CusF is a small periplasmic protein involved in copper and silver efflux, and this one came from Alcaligenaceae. The site was a stretch of β-sheet bearing basic, threonine and hydrophobic side chains, together with an adjoining loop.

Target sequence: MMRTSAISAFFSFSLRCSAVMAAVAVPLAGVSQAAEPAVQAKASGEVRRVDAANGKVTIKHGAIPELELGAMTLVYRISPELIVLVKPGDNIRFTATRTDGQYWVIAID

Starting 88-residue helical minibinder: GNDDDDEKDVRENIKSIRKKIKKYVKKYGFSDSTKKRLIKRLKRIEYDFEKSKDGDLDKIMQALASLNILLKKIARRKRRENEQDSDQ

All structures and effects here were computed, not determined by experiment. Each mutant was made from and compared with the baseline, meaning the best design up to that point.

## Mutant 1: N2L and D9E

Binder Asn2, in a loop, grazed target Arg49, while Asp9 on helix 1 formed salt bridges with target Arg48 and Arg49 and rested on Thr73. The mutant scored far below the baseline and was dropped. It could not be placed reliably on the target, so there were no contacts to explain the loss.

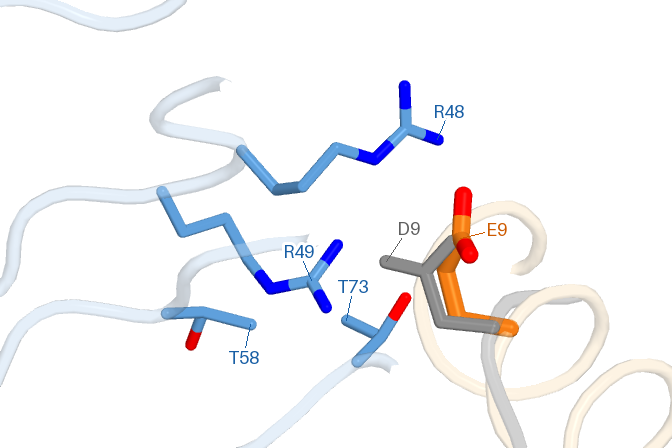
D9E, overlaid on the earlier pose, with the old side chain gray, the new one orange, and target Arg48, Arg49 and Thr73 blue. Here and below, any dashes link polar atoms that lie close in one sampled model; the text follows the consensus of the predictions, so the two can differ.

## Mutant 2: I69V

Binder Ile69, on helix 3, lay against Glu68 in the target's loop. The substitution was predicted to be advantageous and was kept. Valine held the same contact with one carbon fewer, so it may have let the helix settle more comfortably against the loop.

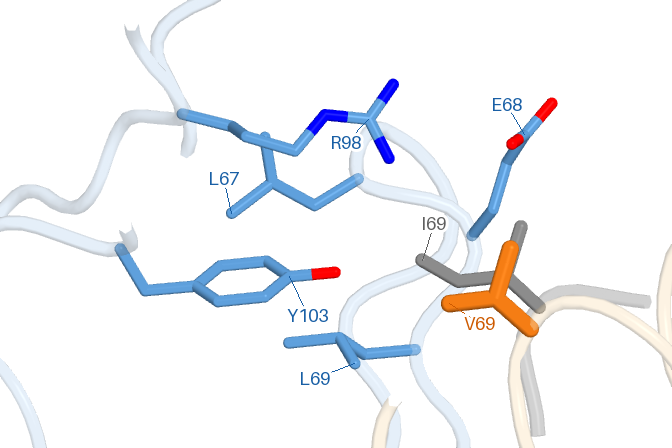
I69V beside target Leu67, Glu68 and Leu69.

## Mutant 3: D58N and M61R

On binder helix 3, Asp58 paired with target Lys56 and touched Val75, while Met61 covered target Thr58, Thr73, Leu74 and Val75. The pair was predicted to be very damaging and was discarded. No dependable pose emerged. Removing a salt bridge or forcing a charge onto an uncharged patch could each have been responsible.

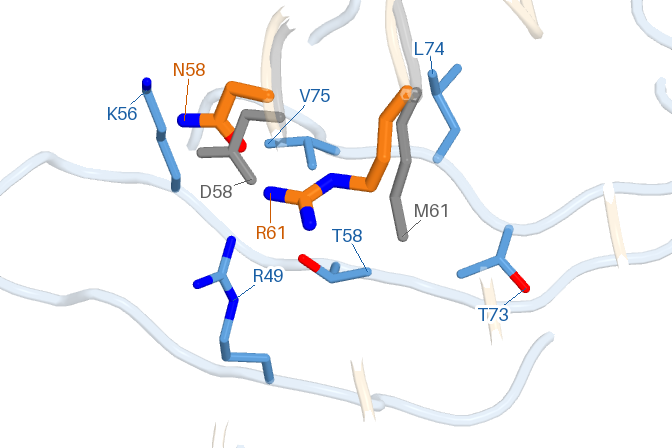
D58N and M61R, overlaid on the earlier pose, near target Lys56, Thr58, Leu74 and Val75.

## Mutant 4: V69L

Binder Val69 contacted target Glu68. With leucine, the design was predicted to bind worse, so valine stayed. Leucine still reached that glutamate, but binder Lys73 stopped packing against it, and binder Asn68 lost its hydrogen bond to the backbone of target Gly70. The larger side chain probably displaced its neighbors.

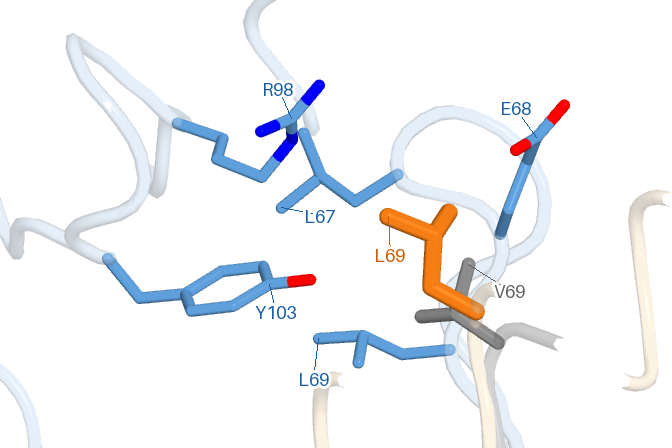
V69L with target Leu67, Glu68 and Leu69.

## Mutant 5: D9M and N68S

Binder Asp9 now paired with target Arg48 and touched Thr73, and Asn68 on helix 3 hydrogen-bonded to the backbone of target Gly70. The mutant scored below the baseline and was set aside.

Serine kept the backbone bond. Methionine lay against target Arg48, Thr58 and Thr73 but could form no salt bridge, a plausible cost that was not tested alone. Binder Asp6 and Met61 also lost packing with target Arg49 and Thr58, respectively.

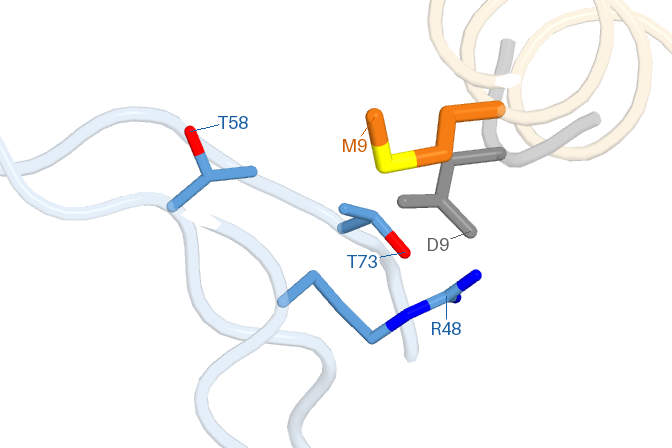
D9M among target Arg48, Thr58 and Thr73.

## Mutant 6: M61L

Binder Met61 spanned target Thr58, Thr73, Leu74 and Val75. Leucine was predicted to be damaging and was not kept. It reached only target Val75, and binder Asn13 lost its packing with target Thr73. Hydrophobicity alone seemed insufficient without methionine's long, unbranched reach across the sheet.

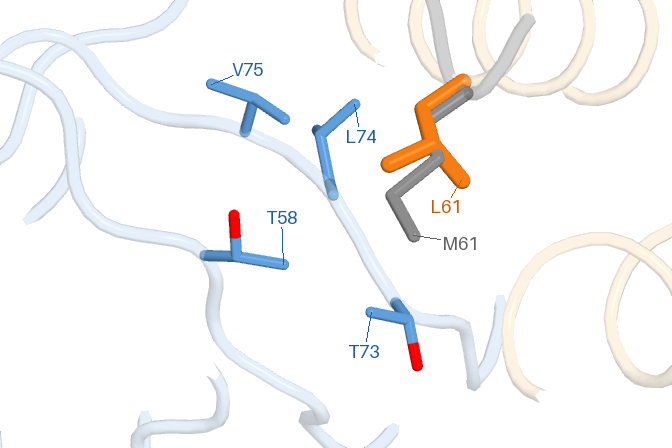
M61L over target Thr58, Thr73, Leu74 and Val75.

## Mutant 7: D5E and K73R

Binder Asp5, on helix 1, brushed target Arg48, while Lys73 on helix 3 lay against target Glu68 in a salt bridge. This mutant scored above the baseline and replaced it.

Binder Glu5 remained marginal, and Arg73 kept the bridge while coming close to the like charge of target Arg98. These contacts did not explain the gain or show which substitution supplied it.

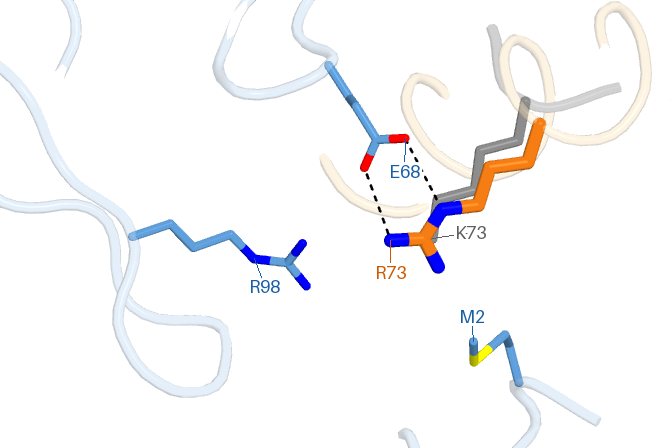
K73R with target Glu68 and Arg98.

## Mutant 8: D9E

Binder Asp9 still bridged to target Arg48 and rested on Thr73. Predicted binding was far worse with glutamate, so aspartate stayed. The threonine contact survived, but the salt bridge disappeared and binder Met61 lost target Thr58. Since the charge was unchanged, the extra methylene likely made the side chain too long to fit without disturbing nearby contacts.

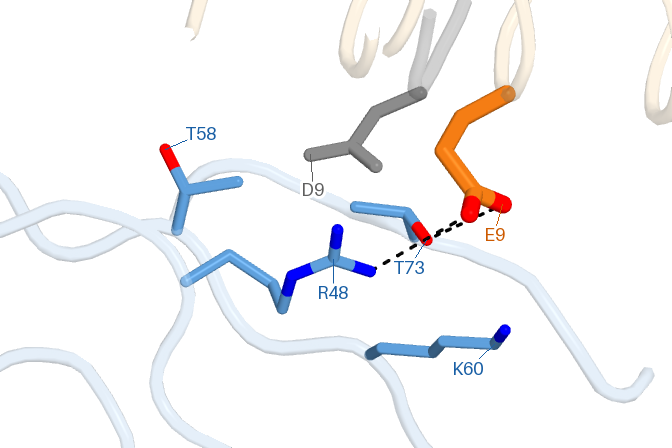
D9E near target Arg48, Thr58, Lys60 and Thr73.

## Mutant 9: K72Y

Binder Lys72, on helix 3, leaned on target Glu68. The tyrosine mutant was predicted to bind better and became the baseline.

The ring contacted target Pro65 as well as Glu68. Binder Asn68 and Val69 gained packing with target Gly70 and Leu69, respectively, although binder Met61 lost target Thr58. A broad aromatic face probably covered the loop better than a flexible lysine.

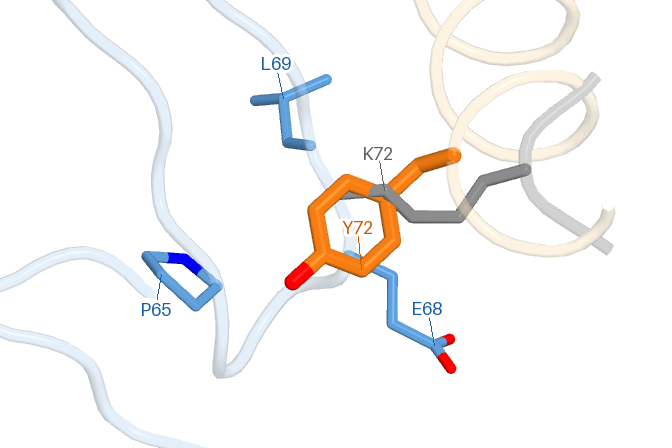
K72Y beside target Pro65, Glu68 and Leu69.

## Mutant 10: M61K and Q62F

Binder Met61 sat on target Thr73, Leu74 and Val75, and its neighbor Gln62 hydrogen-bonded to that valine's backbone. The double substitution scored far below the baseline and was dropped.

Lysine only skimmed the patch, while phenylalanine met target Arg98, Gly101 and Tyr103. Binder Asn13 and Asn68 also lost packing. The cost of burying a charge and the missing backbone bond were both plausible causes.

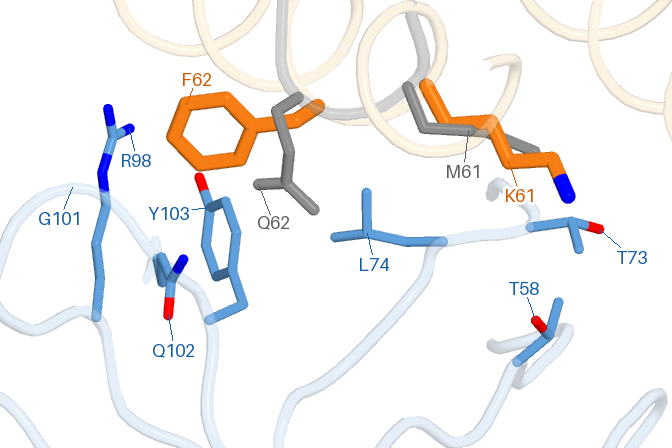
M61K and Q62F near target Thr73, Leu74, Arg98 and Tyr103, with the old binder overlaid on the new pose.

## Mutant 11: G1S

Gly1, at the binder's N-terminus, had no lasting contact with the target. Serine was predicted to be tolerated, with no gain, and the baseline stood. It found no partner either, which likely explained the indifference.

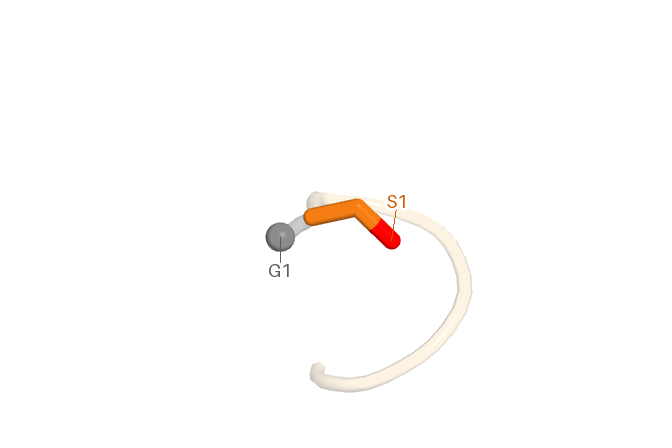
G1S, with no target residue near enough to draw.

## Mutant 12: R76K

Binder Arg76, on helix 3, lay against target Glu68 and formed a salt bridge with it. The mutant scored about level with the baseline and was not adopted. Lysine hardly reached the glutamate, suggesting that this bridge was dispensable, perhaps because binder Arg73 already supplied one.

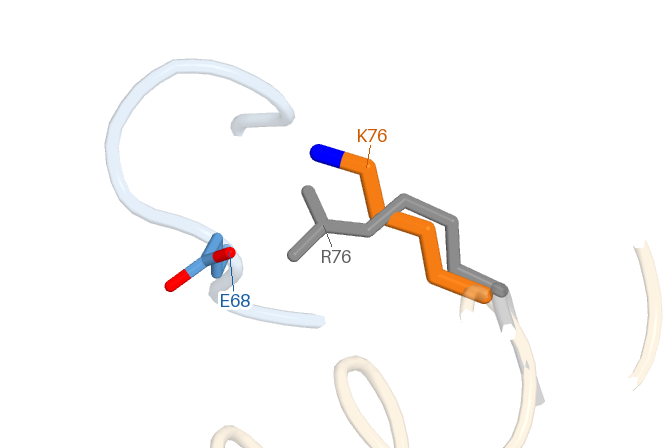
R76K and target Glu68.

## Mutant 13: V69H

Binder Val69 now nestled against target Glu68 and Leu69. Histidine was predicted to bind worse, and valine was retained.

Histidine still touched target Glu68 and hydrogen-bonded to its backbone and that of Leu67, while binder Lys20 gained a bond to the backbone of target Ala71. The added bonds apparently could not offset greater bulk at a position where isoleucine and leucine had also trailed valine.

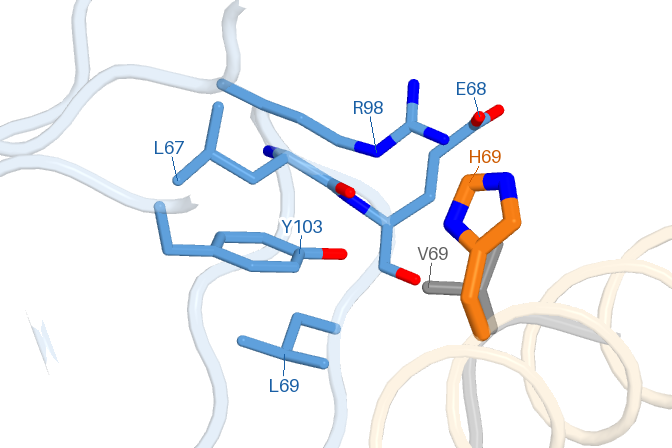
V69H beside target Leu67, Glu68 and Leu69.

## Mutant 14: D6I, K20R and D58E

On binder helix 1, Asp6 formed a salt bridge with target Arg49, and Lys20 grazed target Gly70 and Ala71. Binder Asp58 paired with target Lys56 and touched Val75. Together the substitutions were predicted to be advantageous, and all three were carried forward.

Binder Ile6 leaned on target Arg48, while binder Arg20 and Glu58 kept their predecessors' contacts. Binder Asp3 and Glu5 gained salt bridges to target Arg49 and Arg48, respectively, and binder Asp9 gained a hydrogen bond to target Thr73. This rearrangement may have outweighed contacts lost by binder Asn13 and Asn68, but no single substitution could be credited.

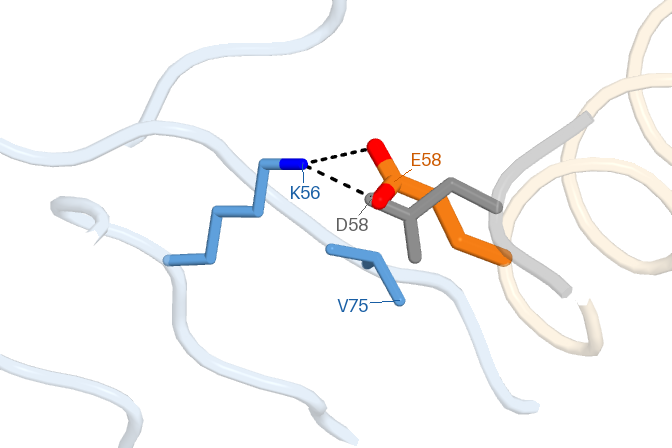
D58E with target Lys56 and Val75.

## Mutant 15: K36R and R37E

Binder Lys36 and Arg37, on helix 2, made no persistent target contacts. Predicted binding was essentially unchanged, so the baseline stayed. Neither new residue engaged the target, consistent with positions outside the interface, although binder Tyr72 lost a contact with target Leu69.

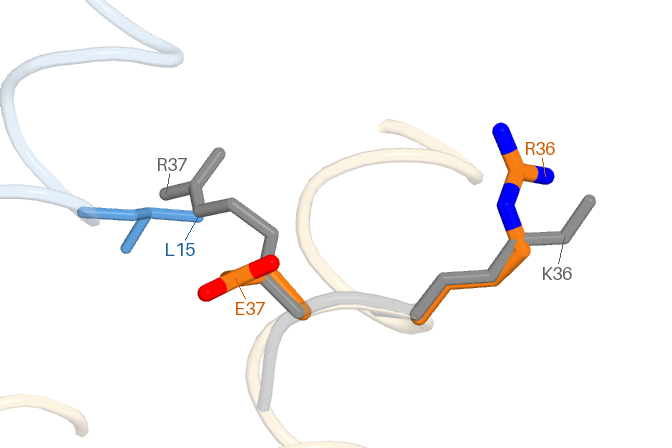
K36R and R37E with target Leu15, the old binder overlaid on the new pose.

## Mutant 16: D9E and A65P

Binder Asp9 bridged to target Arg48 and both touched and hydrogen-bonded to Thr73. Binder Ala65, on helix 3, sat against target Met72 and Leu74. The combination was predicted to be severely damaging and was discarded.

Glutamate kept aspartate's contacts this time, and proline added target Tyr103. However, binder Asp3, Ile6 and Glu12 lost their interactions with target Arg49, Arg48 and Lys60, respectively. Proline may have distorted the helix, but D9E alone had already caused a large drop.

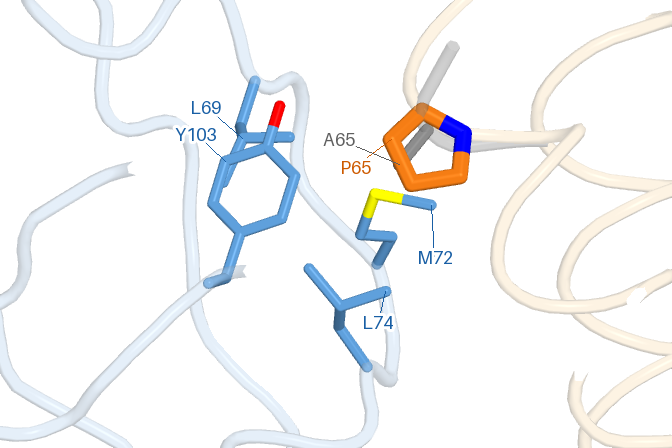
A65P among target Leu69, Met72, Leu74 and Tyr103.

## The resulting design

The best design was mutant 14, which carried D5E, D6I, K20R, D58E, I69V, K72Y and K73R. It scored far above the starting design, and its interface was predicted with confidence.

Final sequence: GNDDEIEKDVRENIKSIRKRIKKYVKKYGFSDSTKKRLIKRLKRIEYDFEKSKDGDLEKIMQALASLNVLLYRIARRKRRENEQDSDQ

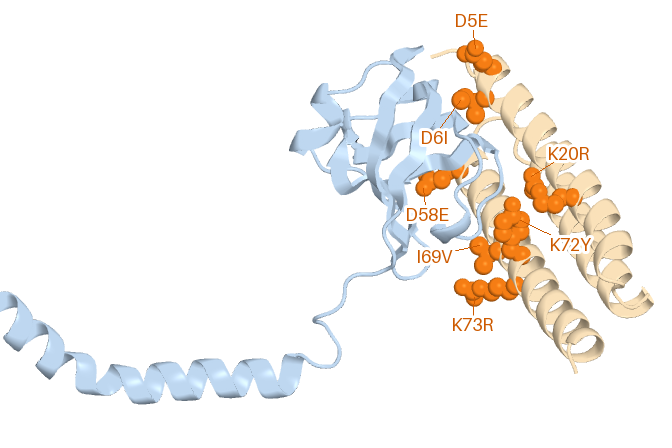
The final complex, with the target pale blue, the binder pale orange and side chains that differ from the start as orange spheres.

On binder helix 1, the predictions favored an acidic face toward target Arg48, Arg49 and Lys60, with aspartate specifically at position 9. On helix 3 they favored a long, uncharged Met61 across the sheet, and a compact Val69 and aromatic Tyr72 against the loop around target Glu68.

The best model also had an acid at binder position 58 for target Lys56 and a base at 73 for target Glu68. Binder Asn13 and Gln62 bonded to the target's backbone, and the binder's small Ala65 fitted against target Met72 and Leu74, though none of these five was tested alone.

The predictions argued against lengthening binder Asp9, replacing Met61 with leucine or enlarging Val69. Charge at 61, phenylalanine at 62 and proline at 65 also looked worth avoiding, although that evidence came only from double mutants.